The target is an ABM domain-containing protein.

Target sequence: MIARIWKGRTKPEHFEEYSQFMRDRAIPDYKSTEGFVKLTFLRRRDEDFAYFELITFWQNMEVIKNFAGDDHDKAKYYPEDKKYLIDFPKEVRHFEVFANERLD

Starting binder sequence: GKTNADLIAALEKVVALLEEIIADMGDNKKYKTRIKIIKLMLAFVKGELAKAKAAQANGAPDDEEVTSDYNFFMMYYEMMQSEYAVMRQ

The predicted pose of the binder on its target:
Amino acid sequence: MIARIWKGRTKPEHFEEYSQFMRDRAIPDYKSTEGFVKLTFLRRRDEDFAYFELITFWQNMEVIKNFAGDDHDKAKYYPEDKKYLIDFPKEVRHFEVFANERLD
Amino acid sequence: GKTNADLIAALEKVVALLEEIIADMGDNKKYKTRIKIIKLMLAFVKGELAKAKAAQANGAPDDEEVTSDYNFFMMYYEMMQSEYAVMRQ
């Protein structure tokens, strides 16, 4: 199982609106994608920025290449992201999930 | 720097590509949900194109935000070309 991690920032006033955009557009899009396993989306805010860390989990690197193309380290964006994001990281990182434990 | 005309051309390329994907892949059940999302993307980009054309007609300057928008939509265009290549396989 592979984790794909994207990090981004918005203005603080877009904290709730960008979260809602992800719930309405991005999350359904991921859930309909072949080889998608699960996601964990994280957020925090201070006076300067709203910060987002989007962790998506995939079966293997092959399904990520089908999702992201041959240059799978490139970040993917929606056109609406231009409205919210302060910057556009060009690359994401992939990690092998070597432990995935729950208490209970 | 990029001009308003450059941005309009970039947005037109994105519109044309998204319309091509929908026309080619719109009846493919494998991509039913993705095509629905691409239609929403198209509607947003058409709105941005209309705004850029209105700004040019009103004499808006070729500032740094025009260049930033151009770079974003050209990156987006390339991203969607790669996705379309995969969908056609």
């Amino acid at each position: 199982m592979i984790a794909r991690i994207w990090k981004g920032r918005t203005k603080p006033e877009h904290f709730e609106e960008y979260s809602q955009f992800m719930r309405d557009r991005a999350i359904p899009d991921y859930k309909s994608t072949e080889g998608f396993v699960k996601l964990t989306f994280l957020r925090r805010r201070d006076e300067d920025f709203a910060y987002f860390e989007l962790i998506t989990f995939w079966q293997n690197m092959e399904v990520i290449k089908n999702f992201a193309g041959d240059d799978h380290d490139k970040a993917k964006y929606y056109p609406e992201d231009k409205k919210y994001l302060i910057d556009f990281p060009k690359e994401v990182r992939h990690f092998e999930v070597f432990a995935n434990e729950r208490l209970d | 720097g990029k001009t308003n005309a450059d941005l309009i051309a970039a947005l037109e390329k994105v519109v044309a590509l998204l319309e091509e994907i929908i026309a080619d892949m719109g009846d493919n059940k494998k991509y039913k949900t993705r095509i629905k999302i691409i239609k929403l993307m198209l509607a947003f980009v058409k709105g941005e194109l209309a705004k850029a054309k209105a700004a040019q007609a009103n004499g808006a300057p070729d500032d740094e935000e025009v260049t930033s928008d151009y770079n974003f939509f050209m990156m987006y265009y390339e991203m969607m070309q790669s996705e379309y290549a995969v969908m056609r396989q």

Every structure and binding outcome here is a prediction from a modeled interface, not a measurement.

With the binder mutation F72Q, predicted association with the target deteriorates sharply. F72, on the binder's third helix, nestles against the target's Y77, P79, K82 and F88, whereas the glutamine variant cannot be placed with confidence. A polar amide is probably a poor partner for this largely nonpolar patch. The starting design remains the incumbent, the best so far and the basis for the next trial.

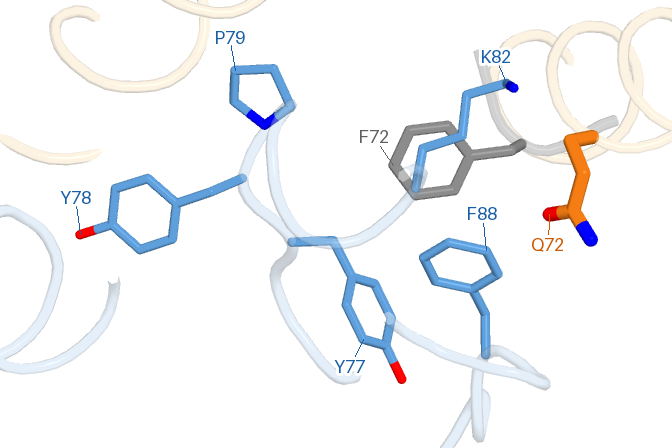
F72Q beside target Y77, Y78, P79, K82 and F88, with the old side chain gray, the new one orange and the target's residues blue. Here and below, any dashes link polar atoms that lie close in one sampled model; some don't hold up in repeat predictions, and the text doesn't count them.

The T33S variant will presumably bind on par with the incumbent. On the binder's second helix, T33 rests against target S32, and serine, one methyl group smaller, only grazes it. That bit of packing appears to contribute little, and T33 stays.

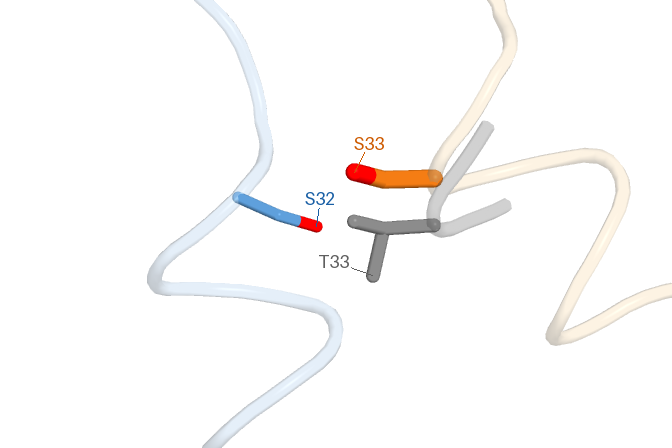
T33S beside target S32.

Against the target, the S68M form is predicted to perform about as well as the incumbent. S68, on the third helix, just brushes target K82, and methionine finds no lasting contact despite its length. The extra nonpolar surface seems to go unused, so the mutation is set aside.

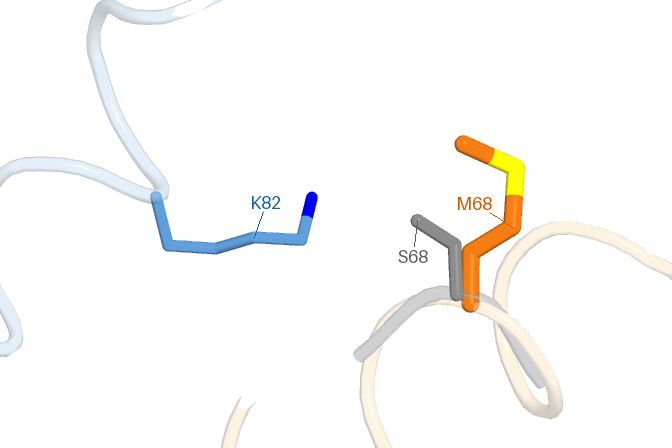
S68M beside target K82.

The next trial is F44N, and modeled binding worsens greatly. F44, on the second helix, lies against target P79 and E80. Asparagine keeps both neighbors, and binder S82 even gains a hydrogen bond to the backbone of target D70, so the contacts alone do not explain the loss. Aromatic rings often stack well on proline, and a small amide may be unable to replace that broad face. F44 is retained.

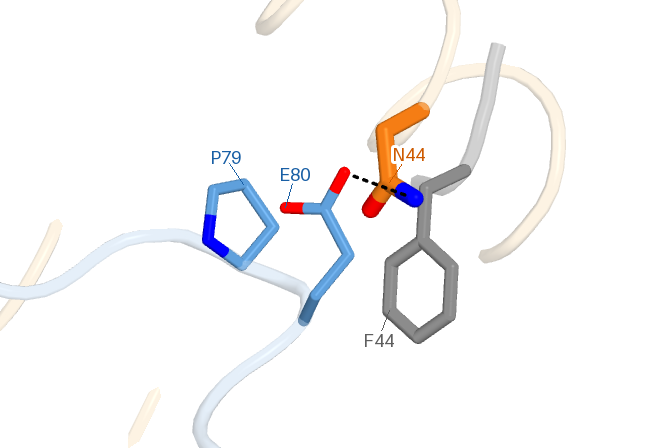
F44N beside target P79 and E80.

On this prediction, F73Y would make binding essentially no different. F73, on the third helix, makes glancing contact with target P79. Tyrosine skims both P79 and target K82, but its added hydroxyl gains no hydrogen bond across the interface. The incumbent stands.

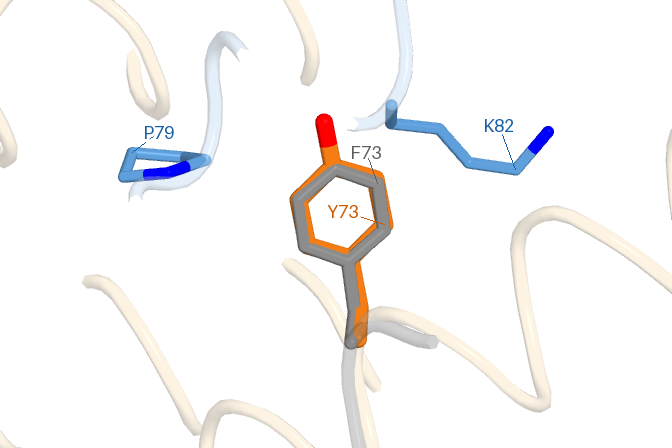
F73Y beside target P79 and K82.

The I37S variant's engagement with the target is expected to intensify. On the second helix, I37 presses a hydrocarbon side chain against the charged target residue D29. Serine instead forms a hydrogen bond to it, and the gain plausibly comes from giving that carboxylate a polar partner. I37S is carried forward into the new incumbent.

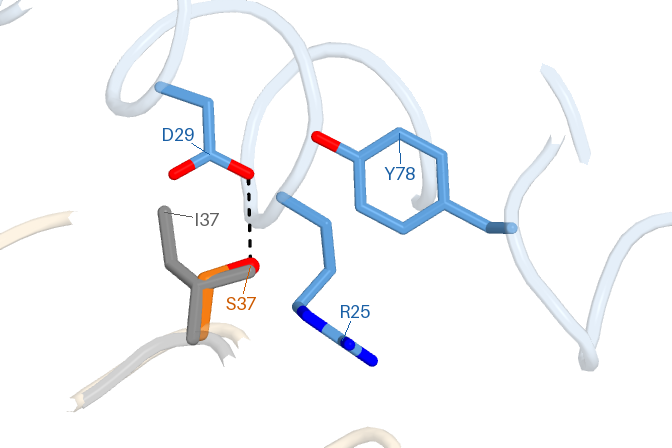
I37S beside target R25, D29 and Y78.

With S37A, the computed association deteriorates badly. Alanine lacks the hydroxyl that bonds to target D29, and it makes only faint contact with that residue and target R25. Because both side chains are small, this comparison suggests that serine's advantage lies in hydrogen bonding, beyond any relief from crowding. S37 stays.

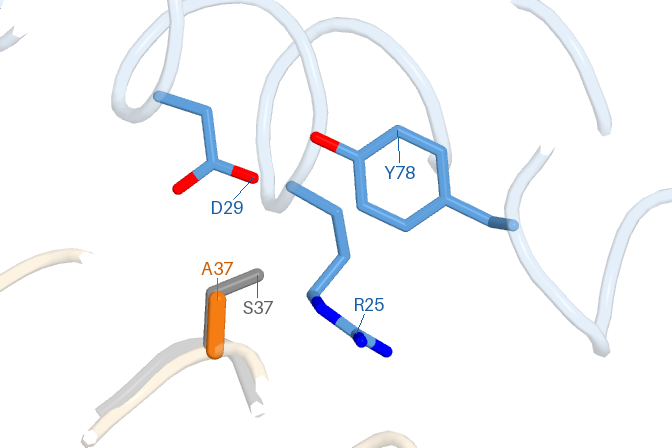
S37A beside target R25, D29 and Y78.

The M41S variant is predicted to bind more strongly than the incumbent. M41, one helical turn from S37, leans on target Y78 and P79. Serine gives up Y78, keeps P79 and adds a hydrogen bond to target R25. Binder S37 now bonds to R25 too, and binder R34 no longer sits near the like charge of target K76. The shorter side chain may let a polar network settle around R25. M41S joins I37S in the incumbent.

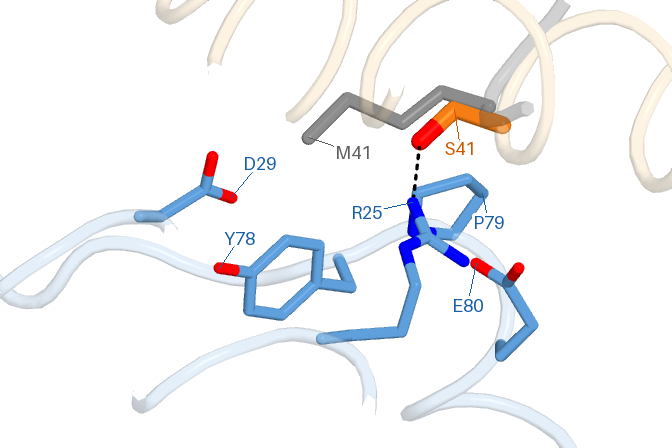
M41S beside target R25, D29, Y78, P79 and E80.

The D69N form performs on a par with the incumbent in the model. D69, on the third helix, lies along target K82 and forms a salt bridge with it, while neutral asparagine scarcely reaches it. Binder E65 picks up a salt bridge to the same lysine, which may offset the loss. The mutation is not kept.

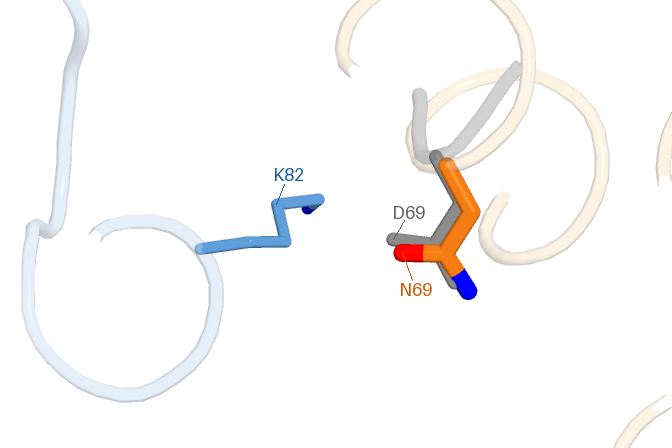
D69N beside target K82.

For F72I, the prediction is that binding holds. Isoleucine keeps the ring's contacts with target K82 and F88 but loses Y77 and P79. Elsewhere, binder Y76 leaves target Y77, and binder S68 loses a hydrogen bond to K82. In exchange, binder K30 and E48 form salt bridges with target E34 and K82 respectively, and binder S41 bonds to target E80. Set beside F72Q, this suggests that nonpolar character matters more here than aromaticity, though the new polar contacts may also compensate. F72 remains.

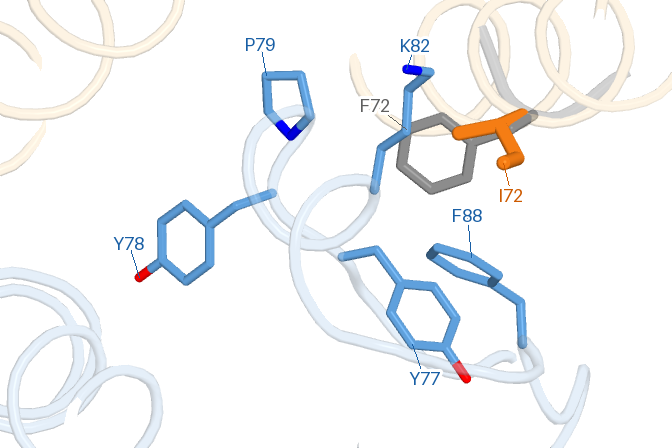
F72I beside target Y77, Y78, P79, K82 and F88.

As modeled, S68Q would leave binding much the same. In the current incumbent S68 forms a hydrogen bond to target K82, whereas glutamine has no stable partner. The bond appears dispensable, perhaps because water serves a flexible lysine equally well. S68 is retained.

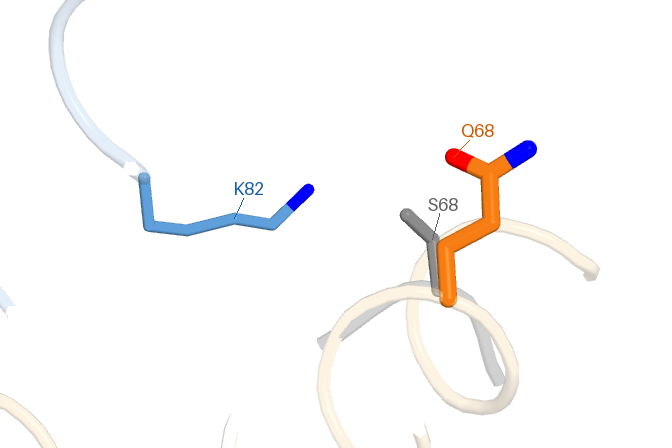
S68Q beside target K82.

The K30E variant's predicted engagement remains steady. K30, in a binder loop, lightly touches target E34, and the mutation puts a negative charge near that glutamate. The repulsion has little apparent cost, possibly because a loop can adjust and solvent screens the charges. The incumbent is unchanged.

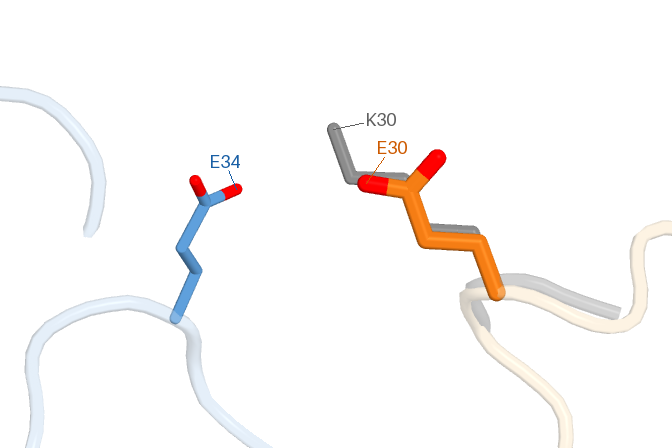
K30E beside target E34.

With S37K, modeled association falls off steeply. S37 forms hydrogen bonds to target R25 and D29, and also engages R25 through its backbone. Lysine merely lies against target D29 and Y78, without the salt bridge its charge might suggest. Binder R34 also loses its bridge to D29, while binder T33 and F73 lose their packing against target P28 and P79 respectively. The long side chain probably disrupts a closely fitted polar site, so S37 stays.

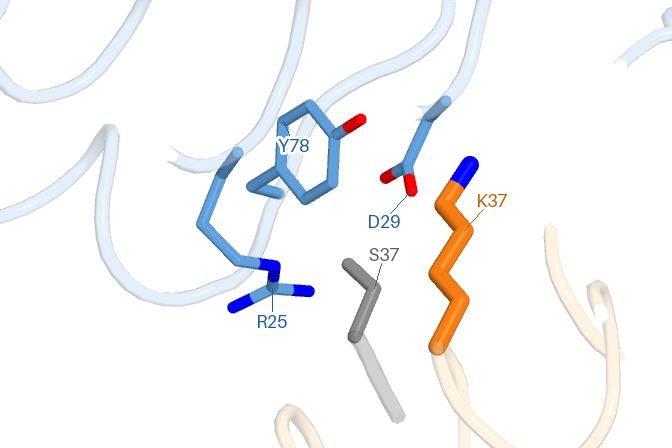
S37K beside target R25, D29 and Y78.

The L40D variant is expected to bind about as well as the incumbent. L40, on the second helix, rests against target R25. Aspartate does likewise but forms no salt bridge, a reminder that neighboring opposite charges need not pair. The position seems tolerant, and L40 is kept.

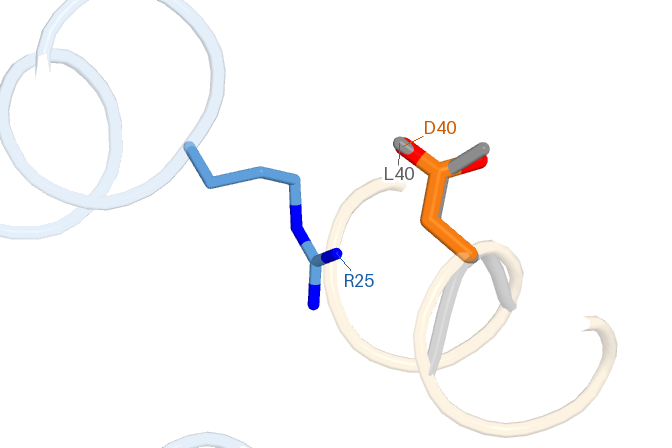
L40D beside target R25.

Against the target, the R34E form is computed to perform worse than the incumbent. R34, on the second helix, makes a salt bridge with target D29. Glutamate holds no consistent contact, and binder T33 no longer sits against target P28. Unlike the charge reversal at binder position 30, this one removes an established ion pair, which likely accounts for the cost. R34 stays.

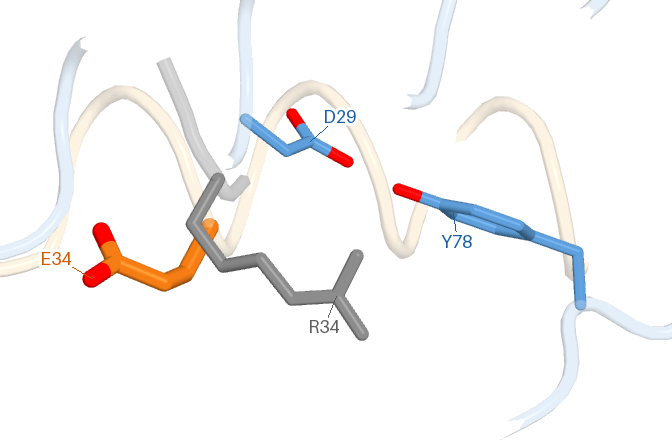
R34E beside target D29 and Y78.

In the F44Y trial, predicted binding holds. Tyrosine covers target P79 and E80 as phenylalanine does, and binder E65 gains a salt bridge to target K82. Together with F44N, this points to the large ring as the useful feature, with an added hydroxyl tolerated. The mutation is not adopted.

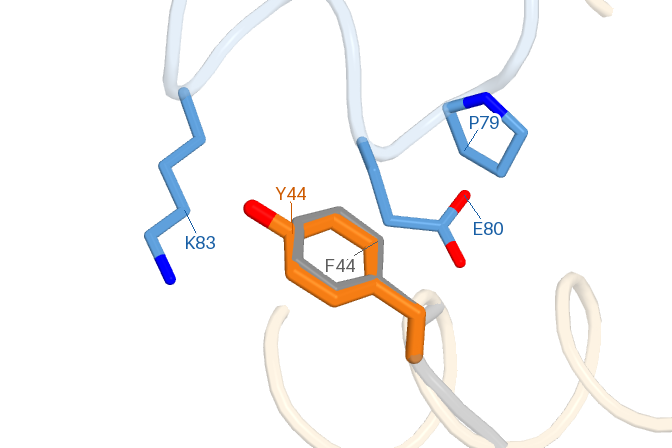
F44Y beside target P79, E80 and K83.

The best design overall carries I37S and M41S. It is predicted to bind far better than the starting design, and its interface is modeled with confidence.

Final binder sequence: GKTNADLIAALEKVVALLEEIIADMGDNKKYKTRIKSIKLSLAFVKGELAKAKAAQANGAPDDEEVTSDYNFFMMYYEMMQSEYAVMRQ

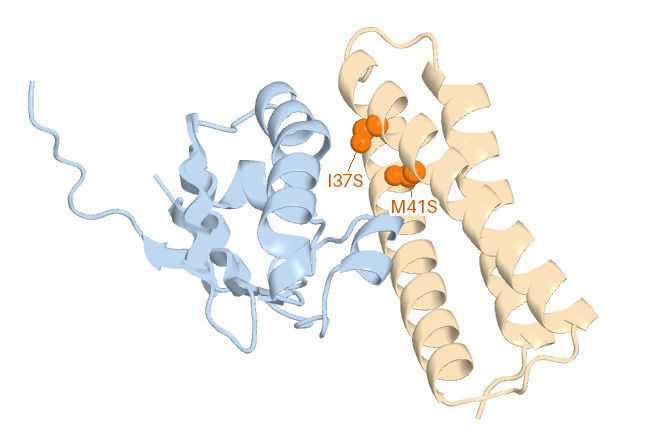
The whole final complex, with the target pale blue, the binder pale orange and the side chains changed by I37S and M41S as orange spheres.

The predictions favor a binder that matches two kinds of surface on this target. Around the target's helical R25 and D29, they favor small hydrogen-bonding side chains, namely serine at binder positions 37 and 41, supported by a positive residue at 34 that pairs with D29. Around target Y77, P79 and F88, they favor nonpolar packing, with an aromatic ring at binder position 44 and a sizable hydrophobic residue, phenylalanine or isoleucine, at 72. Binder V45, M75, Y76 and M79 extend that packing, and binder E83 pairs with target K76, although no trial tests these positions.

The changes to avoid, on these predictions, are polar amides at binder positions 44 and 72, a negative charge at 34, and either added bulk or loss of the hydroxyl at 37. Binder positions 30, 33, 40, 68, 69 and 73 accept the mutations tried with little predicted gain or loss.